Client: The target is large ribosomal subunit protein uL30 from Gammaproteobacteria: MKNKFFKIVQIKSTIGKKPKHRATILCLGLKKIGSISIVKNTKSIRGMMNLVSYMIKFEEFYENK

The starting nanobody is: QVQLQESGGGLVQPGSSLRLSCAASGFTFSSYYMAWVRQAPGKGPEWVSSISKDGSRTWYATSVKGRFSISRDNPSKTLYLQMNSLRPEDSAVYYCARLRPNGDVWPADYRGQGTQVTVSS

The predicted pose of the binder on its target:
Amino acid sequence: MKNKFFKIVQIKSTIGKKPKHRATILCLGLKKIGSISIVKNTKSIRGMMNLVSYMIKFEEFYENK
Amino acid sequence: QVQLQESGGGLVQPGSSLRLSCAASGFTFSSYYMAWVRQAPGKGPEWVSSISKDGSRTWYATSVKGRFSISRDNPSKTLYLQMNSLRPEDSAVYYCARLRPNGDVWPADYRGQGTQVTVSS
């Protein structure tokens, strides 16, 4: 089974956003516009990414052997 | 205190090669995955490449795969990026980043001054 990760970048500020969306951004390892985080492709992570999809850009990538 | 110091950038012609270095101090270098991030003027930061603790696993953005090679030397606490076949779109400030593990989430921590790479005809 292939390992699958997402590279995510925050593109919108959390200022003025709903408390749940702000908390979700922090759980994804993001703090401010321009923050980058590498996250594992799990159901929990995908759910968080979907909730704040308007605040992030993401790209799938695979381990290169 | 955690320090990351990038070097090796310069002004080069398209098709040229450069080797970037990042000297790390203030943390146990061999215990962390490392990455290169770049930022061109007027654009958001872009992840370029990552490498595992012992250097056995590497990852590349599709835009640089086949041209760039990431490596590390843990005894000297140094991260490298060999950049071949450079293109104008590779022009950016390149930052060395530490990936801080937190379960399934690995935020990138980049805090050095960066090193400027400029590729122009």

Consultant: Every structure and binding outcome here is predicted from modelled complexes, not measured.

Client: Numbering sequentially along each chain, could D104→R cost the binder some of its grip?

Consultant: Yes, the predicted grip loosens sharply. In CDR3, D104 pairs backbones with target K40 and rests against K40 and I45. With arginine, the binder has no reliable placement, perhaps because a positive charge now sits beside that lysine.

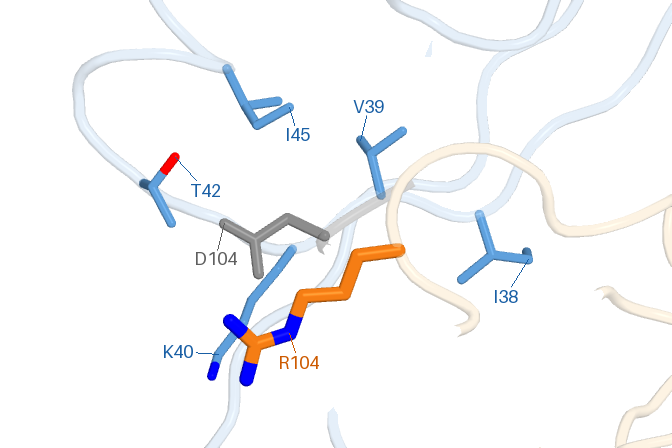
D104→R overlaid on the earlier pose, old side chain gray and new orange, with target K40 and I45 in blue. In every panel, a dashed line is a polar contact in that particular model; the text follows the consensus of the predictions, so the two can differ.

Client: Is S31→D harmful or helpful to the complex?

Consultant: Neither; it is predicted to be roughly neutral. This CDR1 position makes no lasting target contact with either side chain, and serine stays.

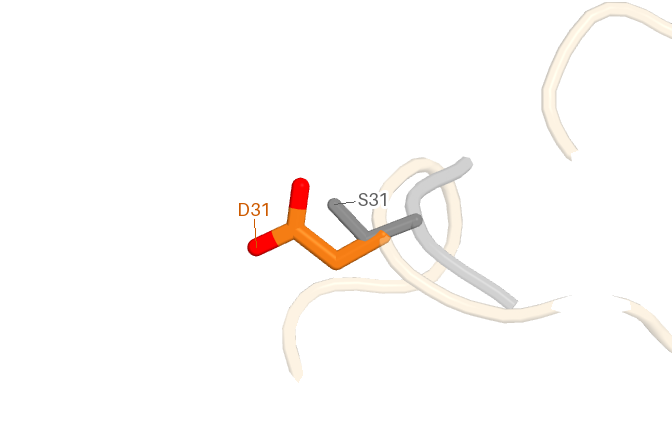
S31→D, with no target residue near enough to show.

Client: Does P107→S make this a weaker binder?

Consultant: No, predicted binding is about unchanged. Either residue at this CDR3 position touches target G29. Binder W106 gains a backbone hydrogen bond to target S37, while binder A108 stops leaning on target I36, possibly an even trade. The starting design remains the running best.

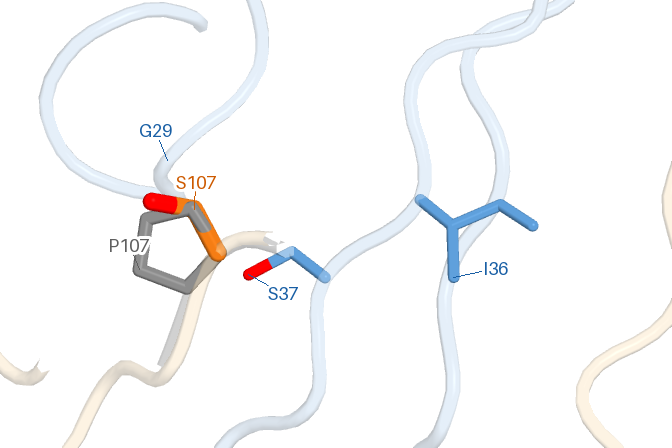
P107→S beside target G29, I36 and S37.

Client: If built, would the Y33→D variant beat the running best?

Consultant: Most likely, yes, and the change is carried forward. Neither residue at this CDR1 position steadily touches the target. Elsewhere, binder T58 gains a hydrogen bond to the backbone of target N64, and binder A108 loses its packing against target I36. These indirect shifts don't clearly explain the gain.

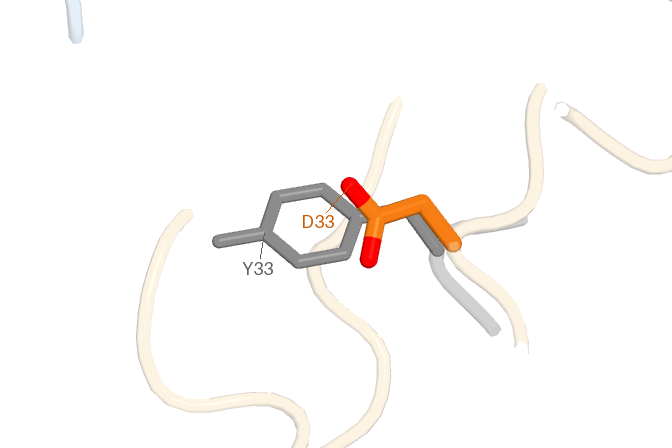
Y33→D, with no target residue in range.

Client: Good or bad for binding: P107→T?

Consultant: Good, by a large predicted margin, so it joins Y33→D. Threonine keeps the contact with target G29 and also reaches S37. In the binder's framework, W47 now lies against target S37 and hydrogen-bonds to its backbone, while E46 forms a salt bridge with target K7. Binder P45 leaves target V9, and binder A108 loses its backbone pairing with target I36.

Serine gave no such gain, so removing proline is probably not enough. Threonine's extra methyl group may seat the loop better, although the serine variant also lacks Y33→D.

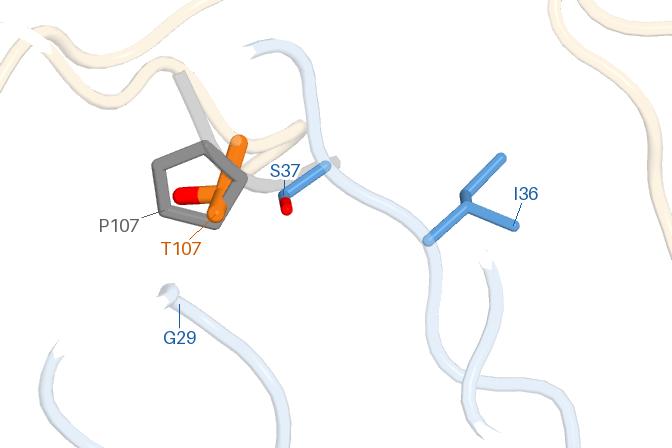
P107→T beside target G29, I36 and S37.

Client: What does K53→D do to target engagement?

Consultant: It probably weakens it greatly. Neither residue at this CDR2 position holds a target contact. Binder W106 picks up target K40, and binder K65 loses target Y62, but that hardly accounts for so large a drop.

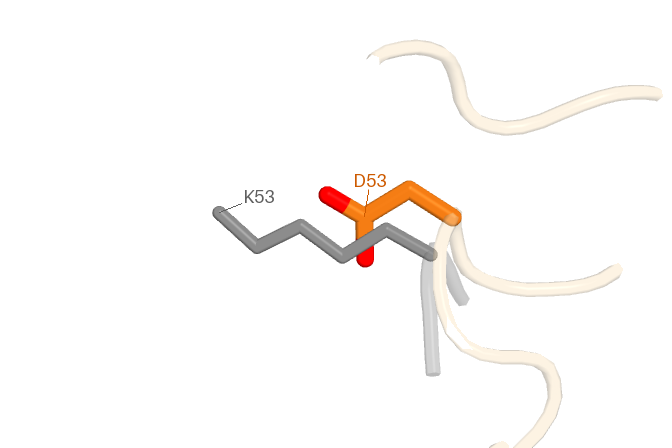
K53→D, with no target residue close by.

Client: Could V105→H cost the binder some grip?

Consultant: Yes, the modelled grip is far looser. V105 in CDR3 nestles against target L28 and V39, and histidine leaves no dependable binding arrangement. Its larger, polar ring probably suits that hydrophobic patch poorly.

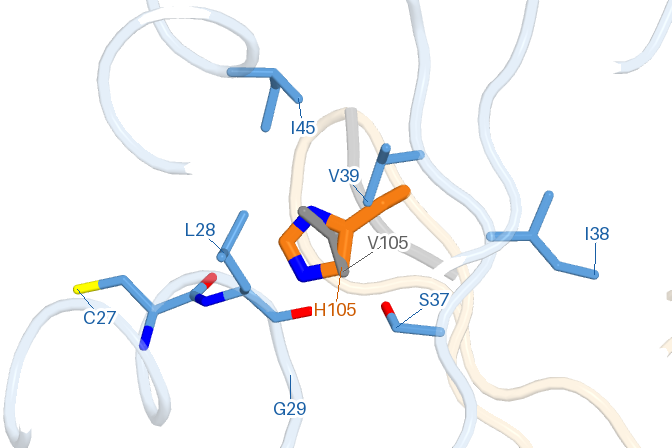
V105→H with target L28, V39 and their neighbours.

Client: Is S50→D harmful or helpful?

Consultant: Very harmful, by prediction. S50 in CDR2 touches target F61. Aspartate instead forms a salt bridge with target K7, while binder E46 loses its own bridge to that lysine. Binder W47 also loses its backbone hydrogen bond to K7 and its contact with target I36. Gains elsewhere, including a bridge from binder D104 to target K40, apparently don't compensate. A new charge pair may simply displace a better arrangement.

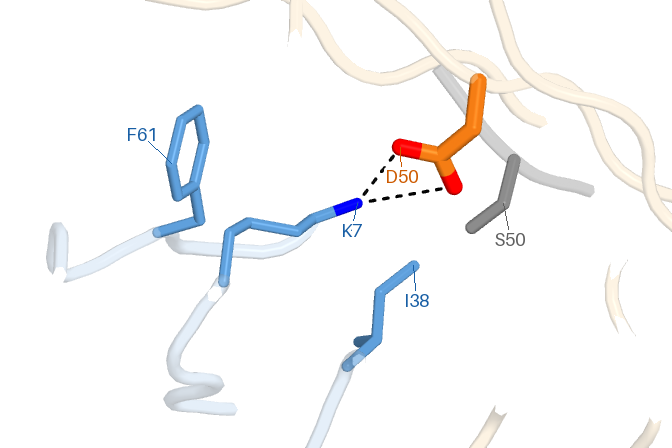
S50→D near target K7, I38 and F61.

Client: Does R57→Y make the binder weaker?

Consultant: Yes, it is predicted to be much weaker. R57 in CDR2 forms a salt bridge with target E63. Tyrosine instead lies along target Y62, E63 and N64, hydrogen-bonding to their backbone. Other contacts appear too, but binder E46 loses its bridge to target K7, and binder W47 loses hydrogen bonds to target K7 and S37. The lost interactions seem to matter more than their replacements.

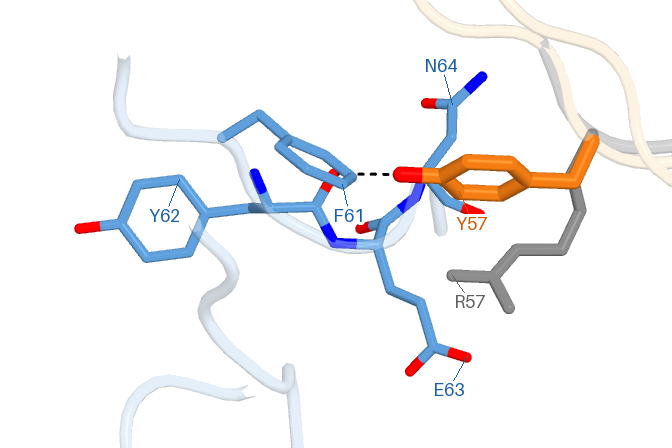
R57→Y, with the old binder overlaid on the new pose, beside target F61, Y62, E63 and N64.

Client: Would the S50→T variant beat the running best?

Consultant: Probably not; it would fall far short. Serine's contact with target F61 gives way to a faint brush with I38, and binder K65 loses target Y62. Since aspartate also fares badly, this site may need a very small side chain.

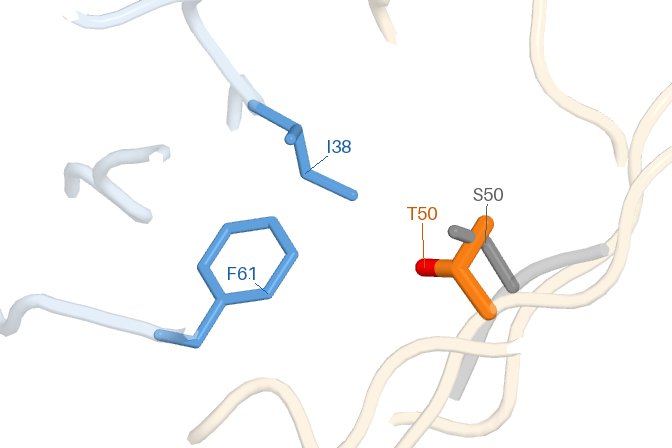
S50→T near target I38 and F61.

Client: Good or bad for binding: S56→W?

Consultant: Bad, with a large predicted loss. S56 in CDR2 has no regular target partner, and tryptophan only grazes the target's K65. The bulky ring gains almost no packing, though the contacts leave the size of the loss unexplained.

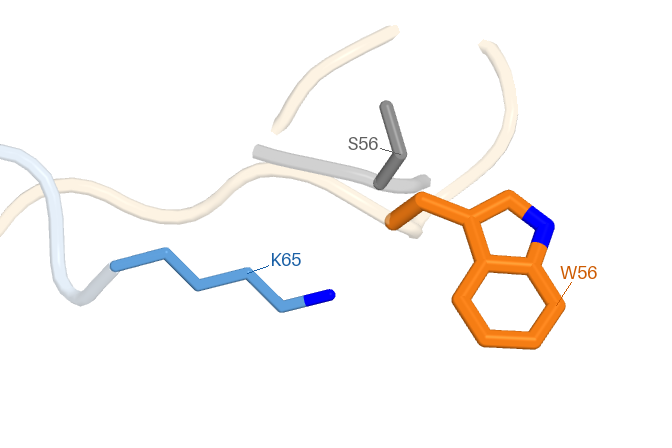
S56→W near target K65.

Client: Predict the consequence of L99→F for engagement.

Consultant: Probably much weaker engagement. L99 in CDR3 touches target I38 in the starting design but has no steady contact in the running best. With phenylalanine the binder's placement becomes uncertain, perhaps because the ring disturbs the loop's shape.

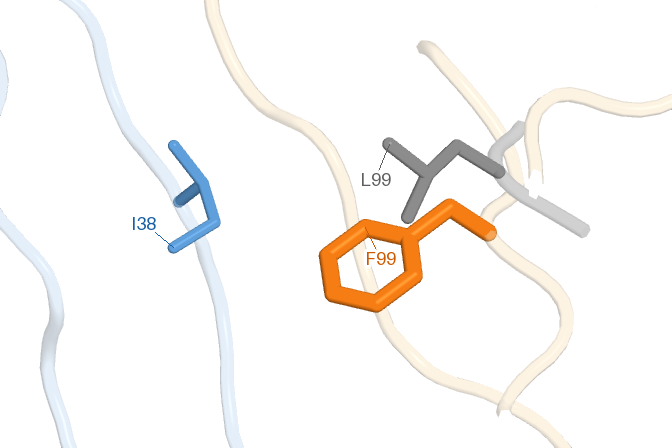
L99→F near target I38.

Client: Could P101→Q cost the binder some grip?

Consultant: No, the predicted grip tightens, and this step gives the new running best. Neither residue at this CDR3 position holds on to the target, so contacts don't explain it. Replacing rigid proline might let the loop settle more comfortably.

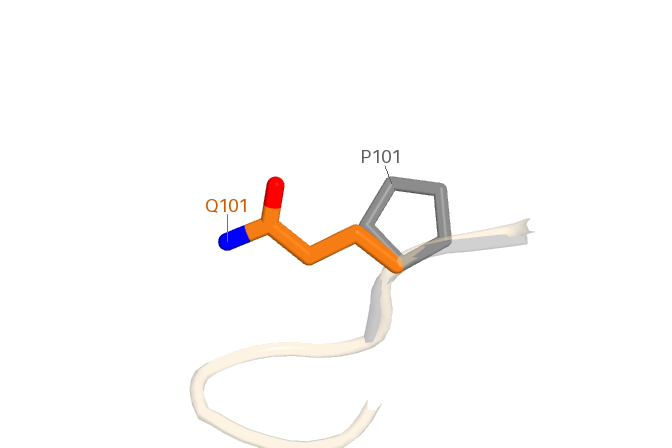
P101→Q, with no target residue near enough to draw.

Client: Is W106→I harmful or helpful?

Consultant: Harmful, and severely so in the prediction. W106 in CDR3 lies against target F5 and I38 and pairs backbones with I38. Isoleucine keeps both I38 interactions but loses F5, and binder T107 slips off target S37, among other shifts. The smaller side chain probably cannot span the same surface.

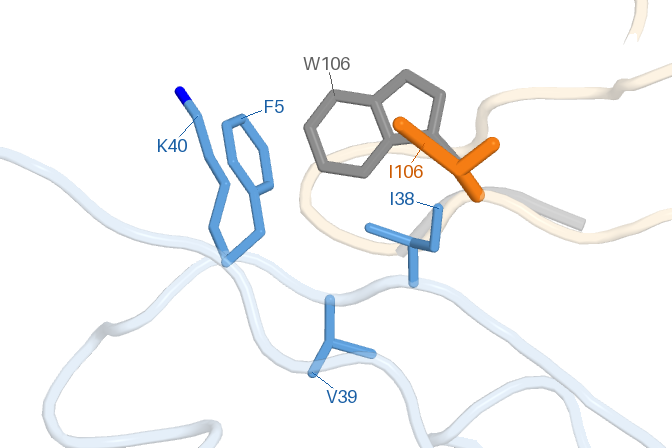
W106→I with target F5, I38, V39 and K40.

Client: Does S31→D, on the current running best, make a weaker binder?

Consultant: No, expected binding is again about the same. Position 31 still has no stable target partner either way, and the change is left out.

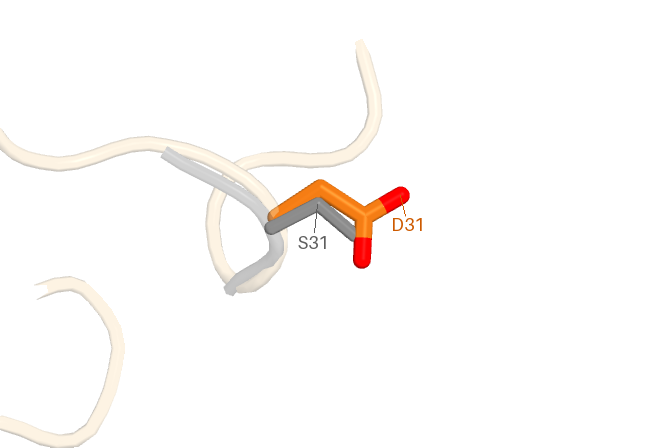
S31→D, with no target residue within reach.

Client: Would the W106→R variant beat the running best?

Consultant: Probably not; it would fall far behind. Arginine keeps the backbone pairing and packing with target I38 but, like isoleucine, loses target F5. Length alone seems no substitute for a broad aromatic face.

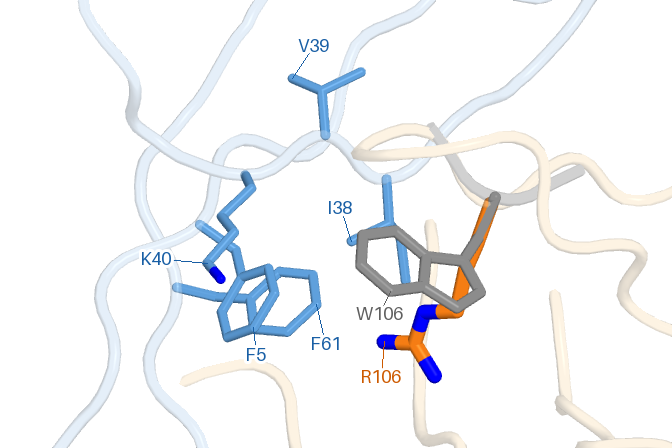
W106→R with target F5, I38, K40 and F61.

Client: Which design is best overall?

Consultant: The one carrying Y33→D + P101→Q + P107→T, predicted to bind far better than the start: QVQLQESGGGLVQPGSSLRLSCAASGFTFSSYDMAWVRQAPGKGPEWVSSISKDGSRTWYATSVKGRFSISRDNPSKTLYLQMNSLRPEDSAVYYCARLRQNGDVWTADYRGQGTQVTVSS

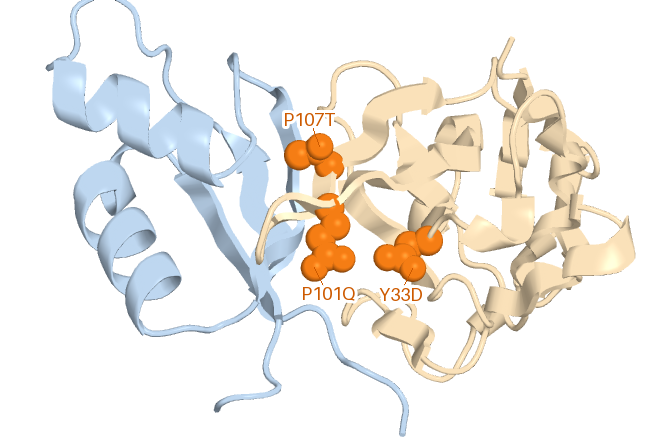
The final complex, target pale blue and binder pale orange, with the side chains from Y33→D + P101→Q + P107→T as orange spheres.

Client: What does this target want from a binder?

Consultant: The predictions favor a CDR3 that pairs backbones with the target strand at I38 and K40. Its side chains are acidic D104 beside target K40, compact hydrophobic V105 against L28 and V39, aromatic W106 across F5 and I38, and small, branched T107 against G29 and S37.

The framework and CDR2 supply the rest. Binder V37, P45 and W47 cover target I36, and binder W47, W59 and small S50 meet target F61. Binder T58 and Y60 pair backbones with target N64 and Y62, while binder E46 and R57 supply opposite charges to target K7 and E63.

The predictions argue against arginine at binder position 104, extra bulk at 50, 56, 99 or 105, and giving up W106 or R57, even when new contacts appear. Positions without target contacts need individual judgment: the binder's D33 and Q101 are favored, D31 is neutral, and D53 is strongly disfavored.